A binder at this site had to cover nonpolar side chains and stretches of β-strand that lay among loops rich in charged residues. Burying hydrocarbon is generally favorable, but stripping water from polar groups is costly unless they find new partners. The target was an archaeal PqqD family protein, and the binder was a 91-residue minibinder. All structures and outcomes here reflect a computational view of the interface, not laboratory measurements.

Target sequence: MKELEGAYPVRLPVWWGRRGAAGPHPELKGVTGRFIVIRHPKKFKRFEGVLAKLLRAPKELRRPLDDMNSLLWELCDGTRNFEEICSFLDTTFHERIAPVEERTAAAITRFNQLGLIGLSQKPFDGEWECGPGIDPSGELDAPDEKLNLEWH

Starting binder sequence: MDEDERIRRMTARRLREEALREEYRRFVEEISNPELRELAKRLIELQRRAGWIPNSIYLNIKRIMSAGNPERALRKHVRQFERHDARQRAQ

Co-folded model of the target and the binder:
Amino acid sequence: MKELEGAYPVRLPVWWGRRGAAGPHPELKGVTGRFIVIRHPKKFKRFEGVLAKLLRAPKELRRPLDDMNSLLWELCDGTRNFEEICSFLDTTFHERIAPVEERTAAAITRFNQLGLIGLSQKPFDGEWECGPGIDPSGELDAPDEKLNLEWH
Amino acid sequence: MDEDERIRRMTARRLREEALREEYRRFVEEISNPELRELAKRLIELQRRAGWIPNSIYLNIKRIMSAGNPERALRKHVRQFERHDARQRAQ
């Protein structure tokens, strides 16, 4: 909780896209209220590569986010501190995200532990390549059309 | 309120951050390719100047070095942070 005081969460480079209809959301640039899906490439060690071939293991891991975590993800572009993010989430989801500070902090901490969000003590303008559809790994195939993902 | 507790929390945070800085310094020194090692050192400094906390610096470097083409990823990140740094100085 106090580690996040005044911090600016910022999405790290990872493939992500949007799907579904817009839910409730604030009127902010880059915030759509749609559901977020994050895709990661899988890496296999040499002996794991032989096993994966035999089992036809998937080449990617997919992380769909629920409506509250999707809005959180969209808000975390480096331009808003934790307190501002909590205010937007509170006015959007009300009782559903209560107590908002504790639940938002837990979500940001989990994203940080997964390597999906970095924390800065200053605003970060976000001009790096971490928008929807950008593949920083270069290892992902085109998204499965059945996922109905959009990424401009 | 409790000044002693506040001081203990500040000290613990400081020790954790120092440990993380030592850990990522060690990680970077173990990069065998000298060109990649120097790029990683540059990126760490740029991230620090941008205000990133030590845990975030470490996690980002580890992810980049695990990419399919770490050199391309490092050069791209260094350029992006250099642009950010230049814009901050121009303000």

Each variant was made from and compared with the parent sequence, meaning the best design up to that point. All mutations were in the binder, which initially could not be placed on the target with confidence.

Swapping in S56A, in helix 3, gave a weaker predicted binder. The mutation removed a hydroxyl group, but neither version had a reliable pose, so the loss could not be traced to a contact.

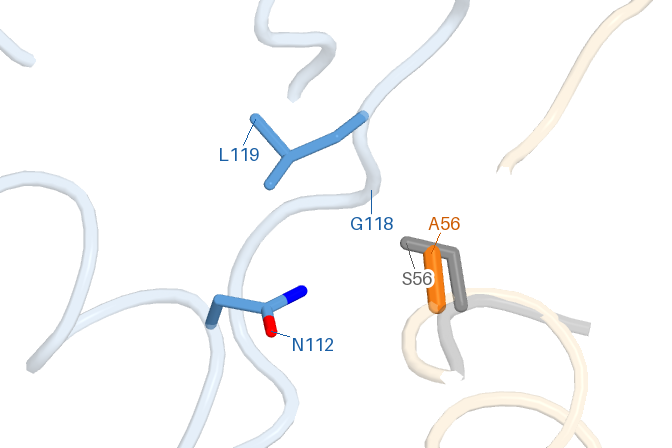
S56A with target N112, G118 and L119, showing the old side chain in gray, the new one in orange and target residues in blue. Each close-up shows one of several predicted models, with close polar atoms joined by dashes; some don't hold up in repeat predictions, and the text doesn't count them.

All told, the A50Y variant was predicted to bind more weakly. A large aromatic side chain replaced a methyl group in helix 2, but the binder's placement remained too uncertain to suggest a cause.

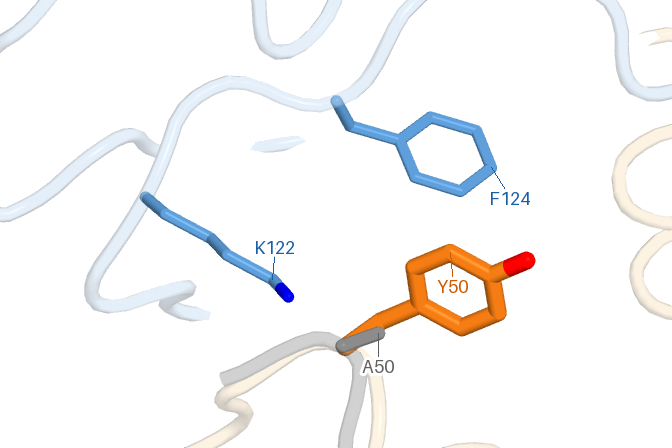
A50Y with target K122 and F124.

Set against the parent sequence, W52F was computed to be far better. A defined pose emerged, with this loop phenylalanine resting against target V10, L12, G118, L119, S120 and F124. The smaller, wholly nonpolar ring probably fitted this largely hydrophobic patch better than the indole, although the tryptophan's own contacts were unknown. W52F was carried forward.

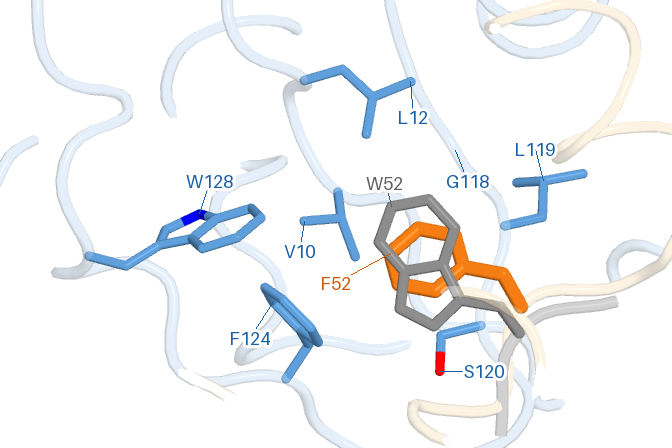
W52F with target V10, L12, G118, L119, S120, F124 and W128.

F81V, in helix 4, seemed unfavorable to predicted binding. Both side chains touched target F124 and W128. Valine presumably covered those aromatic rings less fully than phenylalanine had, and its β-branched shape may also have suited the helix less well.

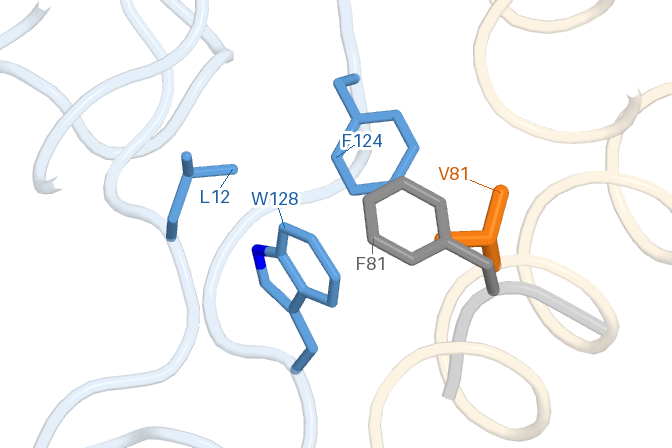
F81V with target L12, F124 and W128.

When introduced into the parent sequence, F52L impaired modelled binding. Leucine still met target G118 and S120 but lost V10, L12, L119 and F124. New contacts elsewhere, including hydrogen bonds to target G115 and E139, did not compensate. Hydrophobicity alone was apparently insufficient here, and spanning the patch seemed to take a broad, flat ring.

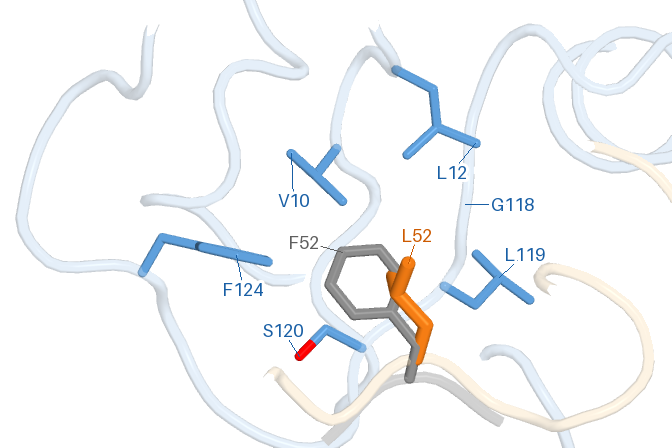
F52L with target V10, L12, G118, L119, S120 and F124.

With S56A and N60L swapped into helix 3, the binder ended up far weaker in the prediction. Binder S56 had hydrogen-bonded to target N112 and the backbone of L119, which an alanine side chain could not do. Binder N60 had leaned on target L12, whereas leucine found no lasting partner. The missing hydrogen bonds were a plausible cause, consistent with the earlier S56A result, but each mutation's share remained unknown.

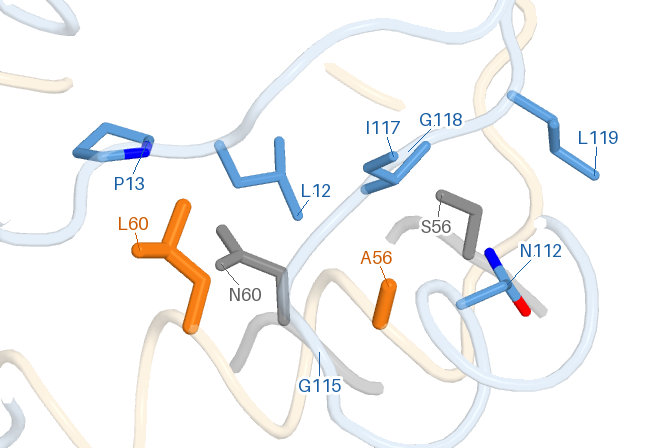
S56A and N60L with target L12, N112, I117, G118 and L119.

The N60P variant was expected to bind the target more weakly. Proline preserved the contact with target L12, but binder S56, one turn away, lost its hydrogen bond to target N112. Lacking a backbone NH, proline may have distorted helix 3 enough to shift the serine.

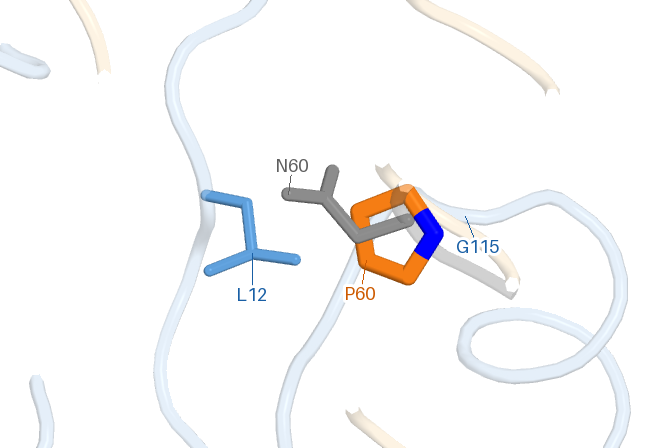
N60P with target L12 and G115.

Compared with the parent sequence, E17K was computed to be about equivalent. Neither side chain at this helix 1 position engaged the target consistently, which probably explained why the charge reversal was tolerated. A salt bridge between binder R87 and target D125 disappeared at no evident cost. The mutation was not kept.

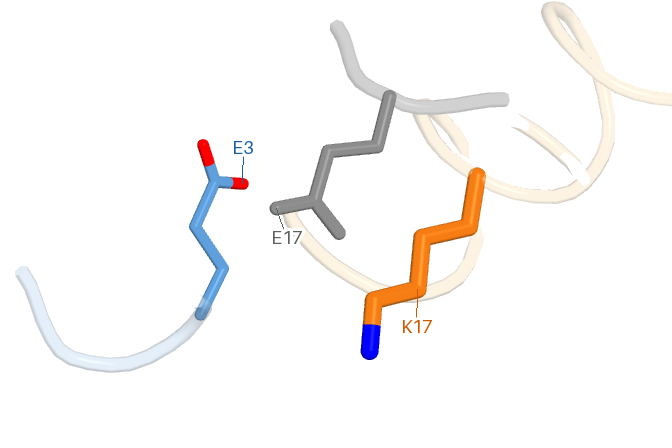
E17K with target E3.

Together, E17D and I53V appeared unfavorable to modelled binding. Binder position 17 again had no regular partner. At loop position 53, valine retained the backbone hydrogen bond to target L119 and the contact with Q121, but lost isoleucine's packing against L119. That made the shorter side chain at 53 the likelier cause, though it was not tested alone.

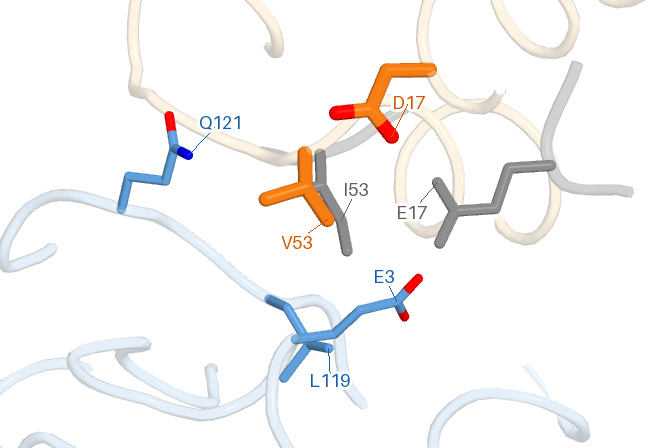
I53V and E17D with target E3, L119 and Q121.

Introducing A67W and H84Y improved predicted binding. The loop tryptophan, like the alanine before it, only grazed the target. In helix 4, tyrosine kept histidine's contact with target F124 and added G126, while binder Q88 gained a hydrogen bond to target D125. Binder A50 lost its contacts with target S120 and F124, and binder R63 lost a hydrogen bond to target G115. Broader aromatic coverage may have helped, but neither mutation could be credited separately. Both joined W52F in the parent sequence.

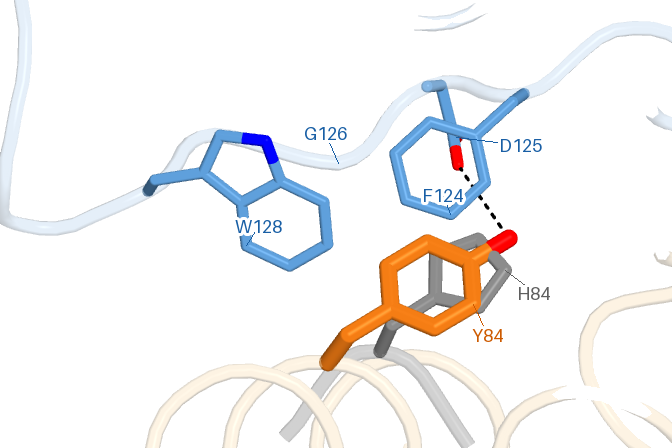
H84Y with target F124, D125, G126 and W128.

Swapping R63L and S66H into helix 3 produced a much weaker predicted binder. Binder R63 had lain against target L114 and G115, close to the target's own R63. Leucine removed that pairing of like charges but held only G115, and histidine, like serine, merely brushed target K43. Binder Q80 also lost touch with target P13, while some packing was gained around target F124. These shifts did not explain so large a drop or show which mutation caused it.

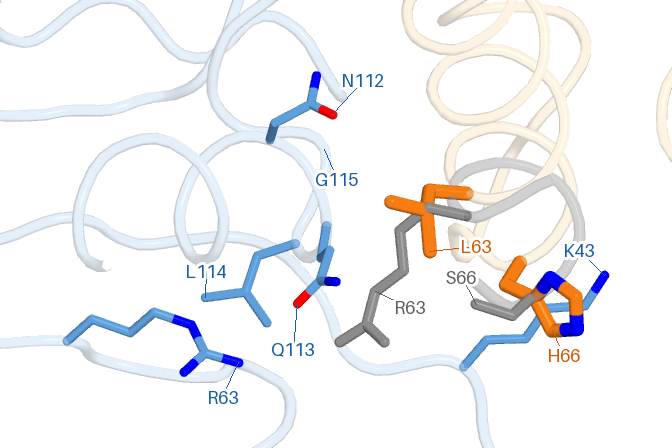
Binder R63L and S66H with target K43, R63, L114 and G115.

Overall, the variant carrying L59N and W67K was modelled as binding more weakly. In helix 3, asparagine traded leucine's packing against target N112 for a hydrogen bond to it. Lysine made only glancing contacts, with target P41, K43, S137 and E139. The new bond may not have repaid the loss of nonpolar surface, but the two effects could not be separated.

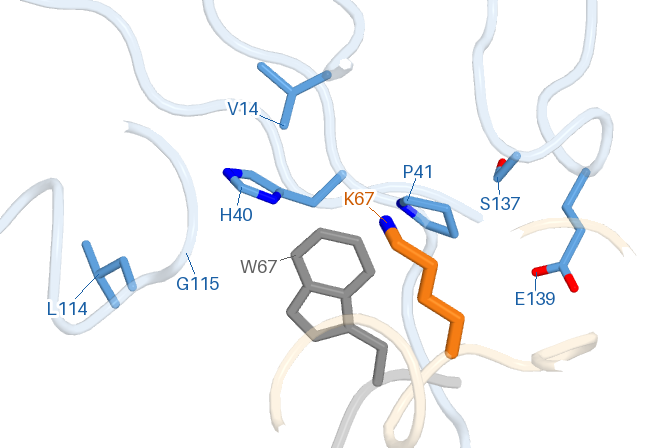
W67K with target V14, H40, P41, L114, G115, S137 and E139.

Relative to the parent sequence, R49Y was computed to be far worse. Both residues at this helix 2 position scarcely reached target K122. Elsewhere, binder F52 and S56 lost their packing against target L119, and binder R63 left target L114, although contacts formed with target F124 and P136. An indirect disturbance of the interface was possible, but the local contacts offered no explanation.

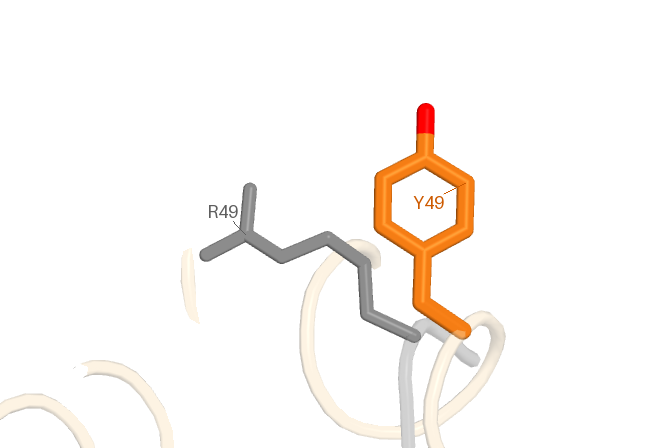
R49Y, with no target residue near enough to be drawn.

Placed in the parent sequence, R63A seemed favorable to predicted binding. Alanine stayed against target L114 and removed the positive charge near target R63, while binder W67 settled against target G115 and binder F81 reached target P13. Relief of repulsion probably contributed. The earlier leucine had also removed the charge, so either small size mattered too or S66H had masked the benefit. R63A was carried forward.

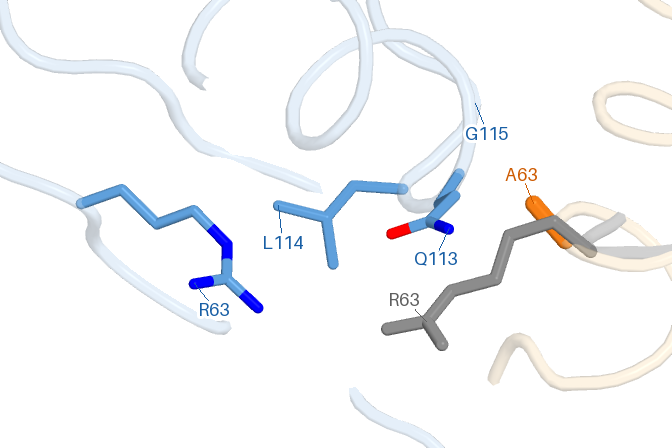
Binder R63A with target R63, Q113, L114 and G115.

When introduced into this binder, F52Y had essentially no effect on computed binding. Tyrosine kept target V10, L12, G118 and L119 as partners and exchanged F124 for S120. The patch apparently accepted the added hydroxyl without rewarding it, and phenylalanine was retained.

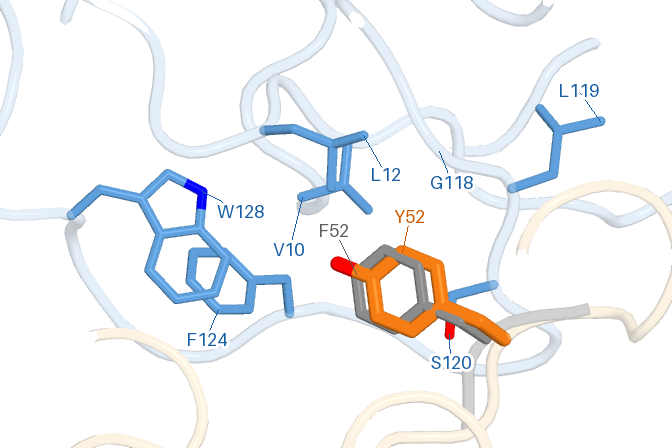
F52Y with target V10, L12, G118, L119, S120, F124 and W128.

The best design overall carried W52F, R63A, A67W and H84Y. It had a confidently modelled interface and was predicted to bind far better than the starting binder.

Final sequence: MDEDERIRRMTARRLREEALREEYRRFVEEISNPELRELAKRLIELQRRAGFIPNSIYLNIKAIMSWGNPERALRKHVRQFERYDARQRAQ

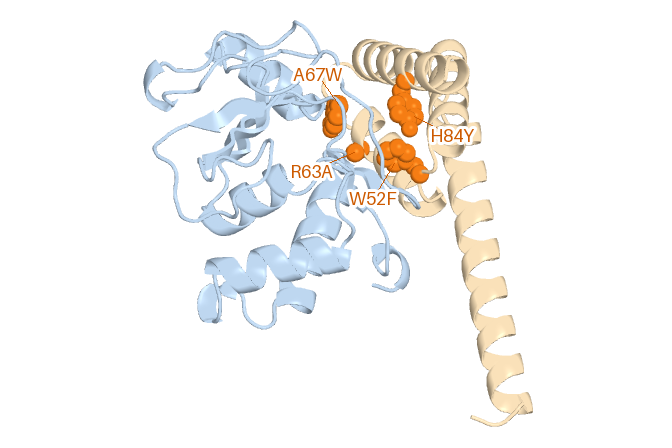
The final complex, with the target in pale blue, the binder in pale orange and side chains that differ from the start as orange spheres.

Above all, the predictions favored a six-membered aromatic ring at binder position 52, facing target V10, L12, G118 and L119. Phenylalanine and tyrosine served about equally, while tryptophan and leucine fared worse. On either side, binder G51 and I53 made backbone hydrogen bonds to target Q121 and L119 respectively, with isoleucine also supplying nonpolar packing. In helix 3, the favored combination was a hydrogen-bonding serine at 56, leucine at 59 against target N112, asparagine at 60 against target L12, and a small, neutral residue at 63.

In helix 4, the predictions favored aromatic side chains, with binder F81 over target L12, P13 and W128 and binder Y84 along target F124 to G126. The support for Y84 came only jointly with the loop residue W67. Binder R72 formed a salt bridge with target E139, as binder R79 and R83 did with target E129, though none was varied. The predictions argued against proline at binder position 60, valine at 81, a positive charge beside target R63, and tyrosine at binder position 49 or 50.